# Tuning a nanobody against an archaeal K Homology domain

The surface this nanobody covers is a stretch of beta strands and neighbouring loops, where negatively charged glutamates sit among hydrophobic isoleucines. It belongs to a K Homology domain-containing protein from Archaea.

Target sequence: MVNTIDMQGLRYLSLFRKITKLETRYCFLYNEILMFCVHKHDIPQALGRNGENLKKMSDILKRRVRIIQIPKGIETAKQFIQAVIAPVTFKEIEITPNELIVNAGSENKAALLGRNKRRLNEMKTIVKDFFRVEYKVI

Starting nanobody: QVQLQESGGGLVQAGGSLRLSCTTSGFTSSDYGISWFRQAPGEEREFVGRISWSGSITRYADSVKGRFTISRDNAKNTFYLQMNSLKTEDTAVYYCAAFSYSKRTWYWGQGTQVTVSS

Each variant is built on the best design so far, the incumbent, and compared with it. All structures are computed, and every effect comes from comparing predicted interfaces, with nothing measured. Numbering is sequential along each chain and follows no antibody scheme. Mutations are always in the nanobody, whose binding loops are called CDRs.

## 1. What does W53Y do in CDR2?

Result: Predicted binding is improved, and W53Y is kept. The tryptophan only grazes target E92 and E94, whereas the tyrosine version makes a backbone hydrogen bond with E92. The smaller ring may let the loop settle against the strand.

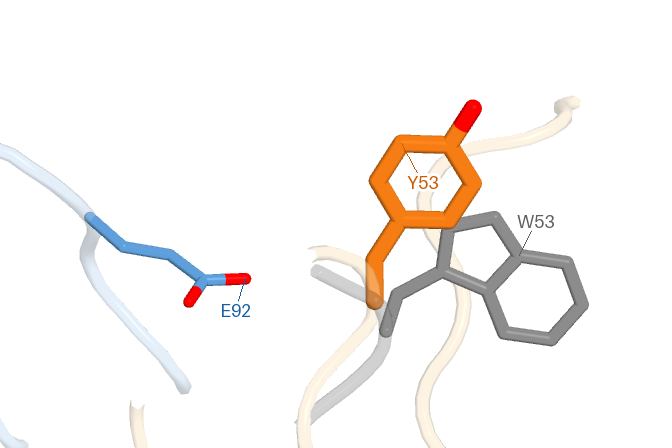
W53Y beside target E92, with the old side chain in gray, the new one in orange and the target in blue. Each close-up shows one of several predicted models, with close polar atoms joined by dashes; a bond that most other predictions lack is treated as absent in the text.

## 2. How does R50F fare in CDR2?

Result: This variant is a far poorer predicted binder and is dropped. The arginine forms a salt bridge with target E94 and rests on T96. Phenylalanine has no charge to pair with a glutamate, which may be why the model cannot place the nanobody reliably.

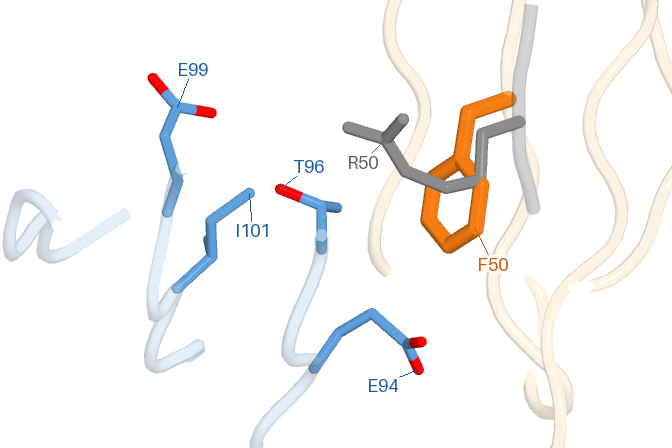
R50F with target E94, T96, E99 and I101.

## 3. What follows from S56T in CDR2?

Result: Predicted binding is essentially unchanged, so the incumbent stays. Serine and threonine both carry a hydroxyl, and both make side-chain and backbone hydrogen bonds with target E92 and N103. The added methyl group seems to matter little.

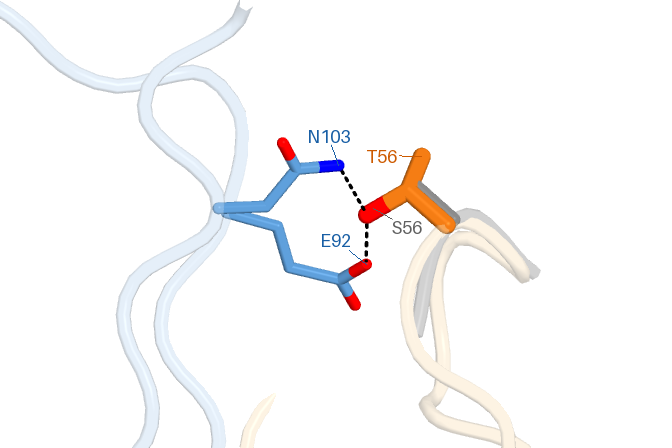
S56T next to target E92 and N103.

## 4. What happens with R50H?

Result: Predicted binding is weaker, and arginine remains. Histidine touches target E94 and hydrogen bonds to it, but the salt bridge and the T96 contact go, as does the backbone bond from binder Y53 to target E92. A polar, mostly neutral ring appears to replace arginine only in part, though better than phenylalanine does.

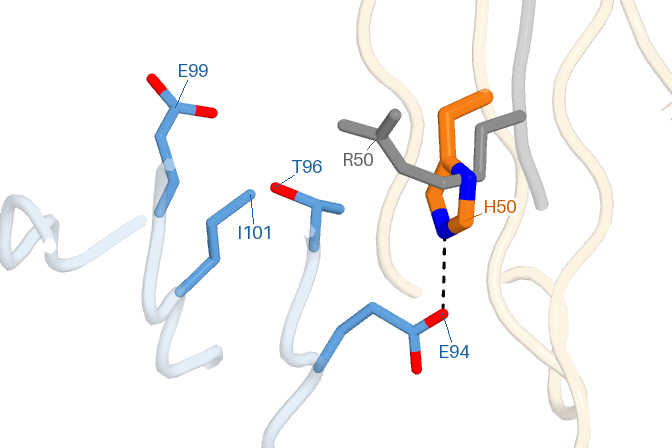
R50H among target E94, T96, E99 and I101.

## 5. What does Y101P do in CDR3?

Result: The mutation is predicted to be advantageous and joins W53Y in the incumbent. Tyrosine and proline both lie against target I74 and I95, so the contacts do not explain the gain. One possibility is that proline stiffens the loop in a suitable shape.

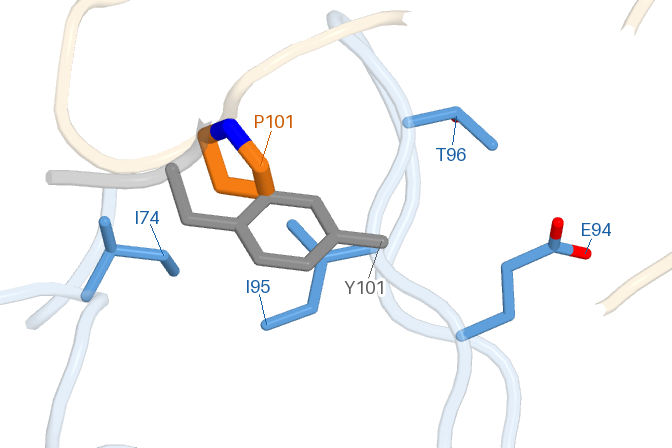
Y101P with target I74, E94, I95 and T96.

## 6. How does I57V fare in CDR2?

Result: Predicted binding is sharply reduced, and isoleucine stays. It nestles among target E92, E94, I101, N103 and I138, while the valine variant has no dependable pose. Valine is just one carbon smaller, which suggests that this spot needs to be filled closely.

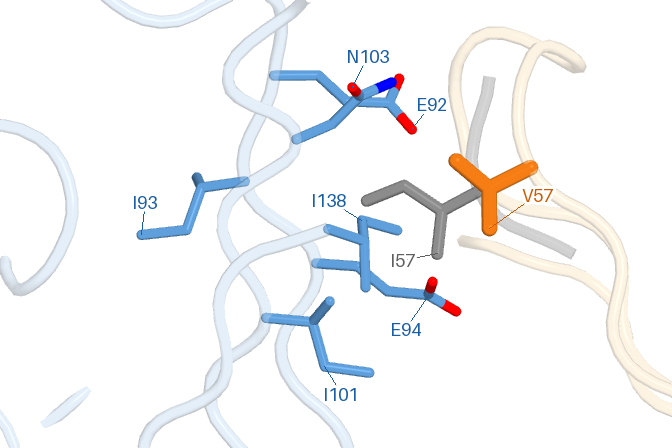
I57V amid target E92, E94, I101, N103 and I138.

## 7. What is the effect of S52E in CDR2?

Result: By the model, this variant is much less likely to bind, and it is discarded. The serine hydrogen bonds to target E92 and sits against E94. With glutamate, no convincing complex emerges, plausibly because a longer, negative side chain is pushed between two acidic residues.

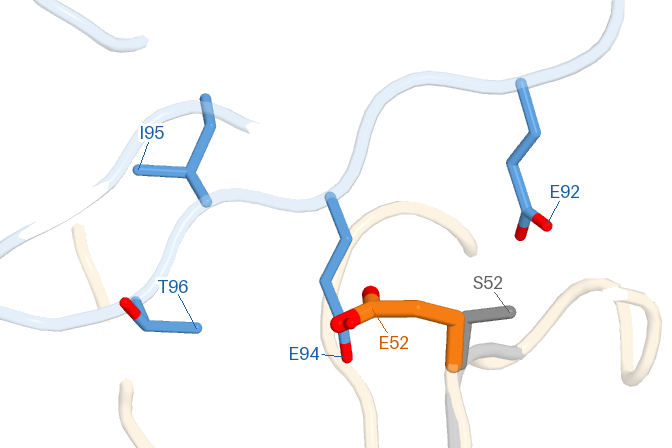
S52E laid onto the earlier design's pose, with target E92, E94, I95 and T96.

## 8. What does S56T+F99W do across the two loops?

Result: Predicted binding is stronger, and both mutations enter the incumbent. T56 keeps the serine's hydrogen bonds to target E92 and N103 and makes a backbone bond to E92 that the previous incumbent lacks. Binder S54 also gains contact with E92. In CDR3, W99 covers target T96 and P97, as phenylalanine does.

S56T alone makes no clear difference in variant 3, which hints that the broader ring helps. But that comparison predates Y101P, and F99W is not tested alone, so the credit belongs to the pair.

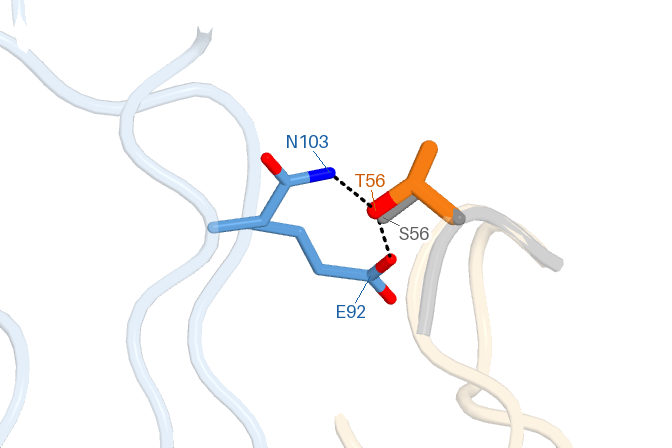
The S56T mutation of this pair, with target E92 and N103.

## 9. What happens with W99S?

Result: The change is predicted to be highly damaging and is not kept. Tryptophan lies over target T96 and P97, whereas serine leaves the nanobody's placement uncertain. Aromatic rings stack well on proline, and losing that surface is the likely cost.

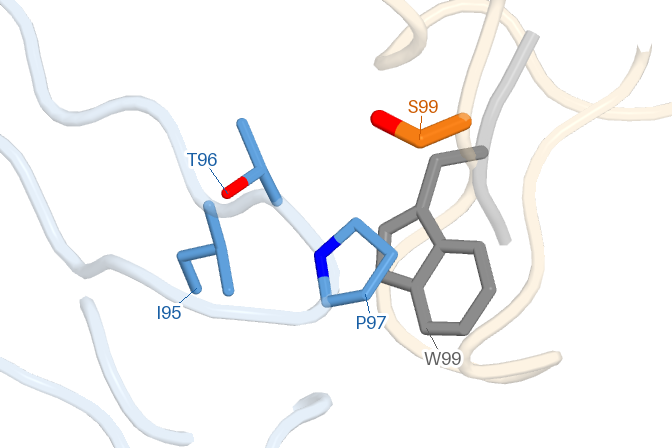
W99S beside target I95, T96 and P97.

## 10. How does T56G+W99F fare?

Result: Predicted binding is much weaker, so the incumbent stands. F99 still meets target T96 and P97, but G56 retains only a backbone bond to E92, losing the hydroxyl's bonds and the link to N103. Binder Y53 and S54 also lose their backbone bonds to E92, and S54 no longer presses against it. This suggests a loosened CDR2, although the two mutations are not separated here.

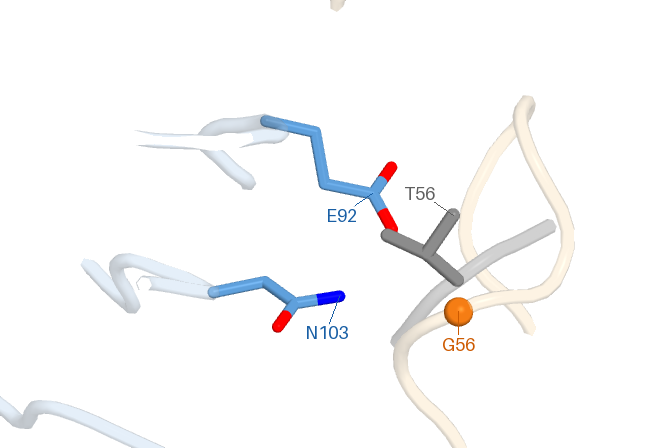
The T56G mutation of this pair, with target E92 and N103.

## 11. What does S102R do in CDR3?

Result: It is predicted to be tolerated, with no clear gain, and is not carried forward. Serine and arginine alike only brush target I74 and E75. No salt bridge forms, so merely placing a positive charge near a glutamate seems insufficient.

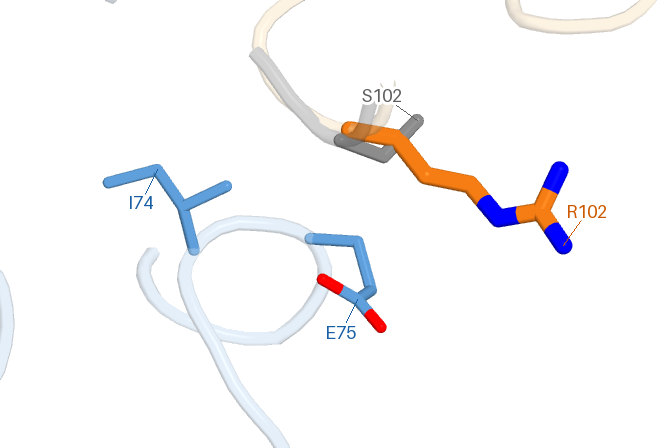
S102R near target I74 and E75.

## 12. What is the effect of W99N?

Result: Predicted binding is greatly reduced, and tryptophan stays. Asparagine gives up the packing against target T96 and P97 and finds no consistent partner, while binder Y53 loses its backbone bond to E92. As with serine, a small polar group appears unable to stand in for a ring.

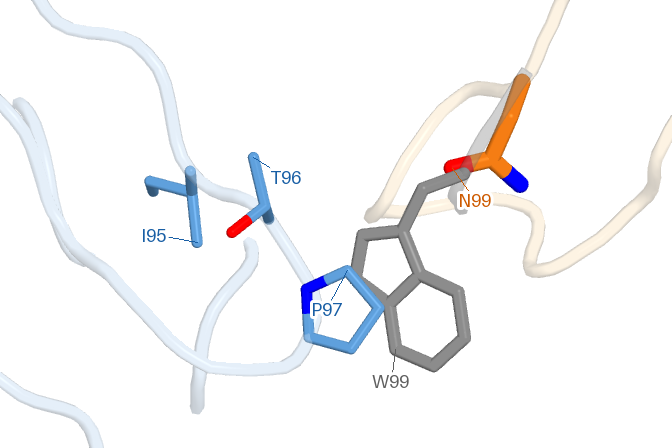
W99N with target I95, T96 and P97.

## 13. What follows from S52K?

Result: The model makes this variant far less likely to bind, and it is set aside. Serine's hydrogen bond to target E92 and contact with E94 give way to an unreliable pose. Since lysine and glutamate both do badly, the problem is probably size or the missing hydroxyl more than charge.

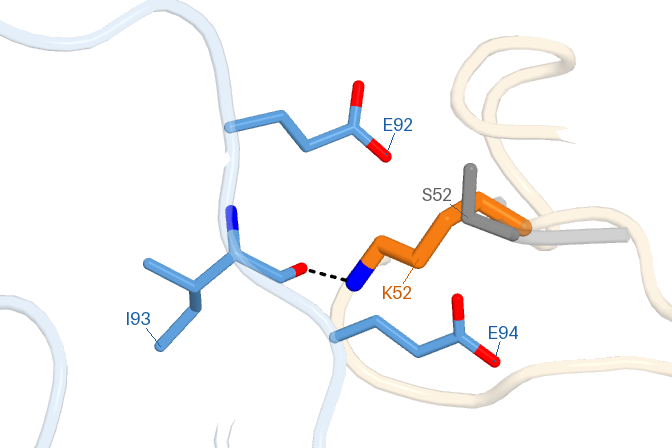
S52K beside target E92, I93 and E94.

## 14. What happens with S52N+W99F?

Result: The pair gives a much poorer predicted binder and is dropped. The incumbent's S52 engages target E92 and E94, and its W99 covers T96 and P97, but the variant cannot be positioned with confidence. Phenylalanine at 99 works in earlier incumbents, so suspicion falls on S52N, though it is not isolated.

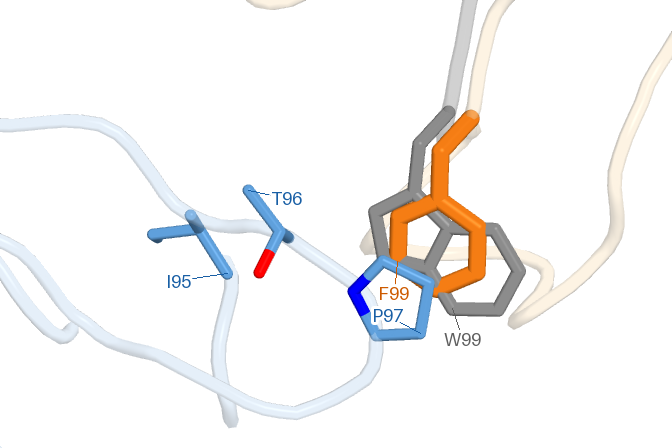
The W99F mutation of this pair, with target I95, T96 and P97.

## 15. How does P101Y fare?

Result: Restoring tyrosine reduces predicted binding, so proline remains. Proline contacts target I74 and I95, while tyrosine now leans on I95 and F131. Losing I74 cannot be the whole explanation, because tyrosine touches it before variant 5 and still trails proline. Loop shape remains a plausible reason.

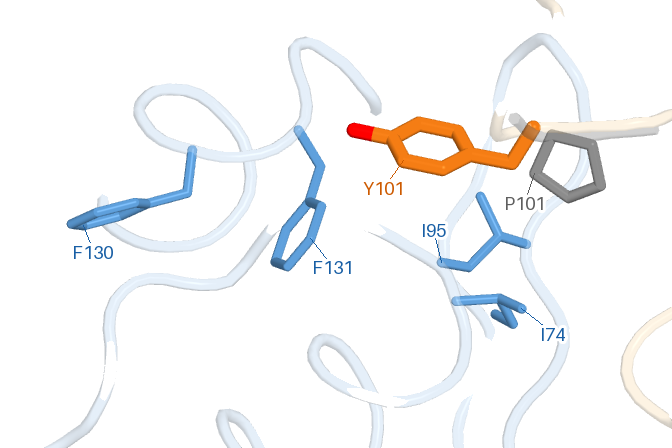
P101Y with target I74, I95, F130 and F131.

## 16. What does S52V+I57R do?

Result: Together they are predicted to be severely damaging, and the incumbent holds. No trustworthy pose is found. Valine lacks the hydroxyl that bonds to target E92, and arginine puts a long, charged chain where isoleucine fits against target I101, I138 and their neighbours. Either change could be responsible.

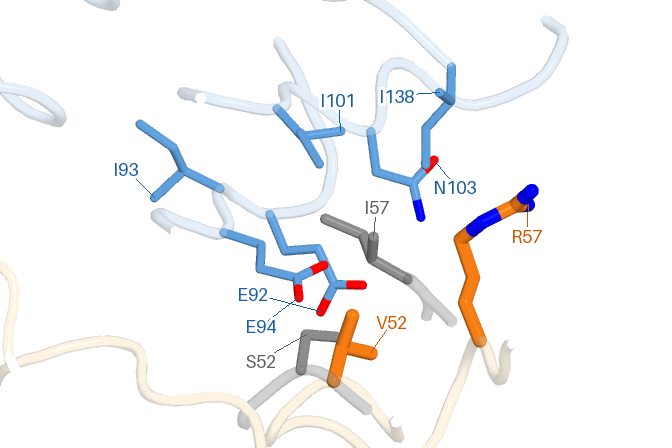
S52V+I57R with target E92, E94, I101, N103 and I138.

## The final design

The best design is variant 8, which carries W53Y+S56T+F99W+Y101P. Its predicted binding is far stronger than that of the starting nanobody, and the modelled interface is moderately confident.

Final sequence: QVQLQESGGGLVQAGGSLRLSCTTSGFTSSDYGISWFRQAPGEEREFVGRISYSGTITRYADSVKGRFTISRDNAKNTFYLQMNSLKTEDTAVYYCAAWSPSKRTWYWGQGTQVTVSS

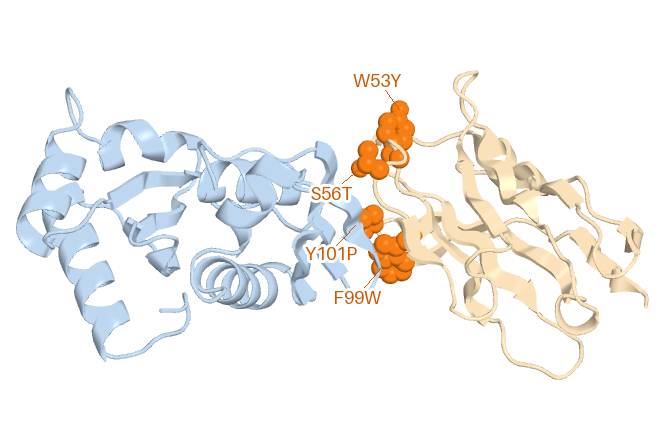
The whole final complex, with the target in pale blue, the nanobody in pale orange and the side chains that differ from the start as orange spheres.

## What this target wants

The predictions favor a CDR2 that fits the target's strands closely and surrounds E92 with hydrogen bonds. That means serine at binder position 52, a small hydroxyl side chain at 56 that also reaches target N103, and tyrosine over tryptophan at 53. Isoleucine at 57 supplies the packing against target I101 and I138, and arginine at 50 pairs with target E94 and E99.

In CDR3, the model prefers nonpolar rings: an aromatic at 99 over target T96 and P97, tryptophan in the best design, and proline at 101 against target I74 and I95. Binder S54, R59 and W106 contact target E92, E99 and P97 respectively, but their importance is untested.

The predictions argue against removing the charge at binder position 50, enlarging 52 with either charge, shortening 57, or putting a small polar residue at 99. Glycine at 56 is also suspect, though tried only in a pair, and extra positive charge at the fringe, at 102, brings no predicted benefit.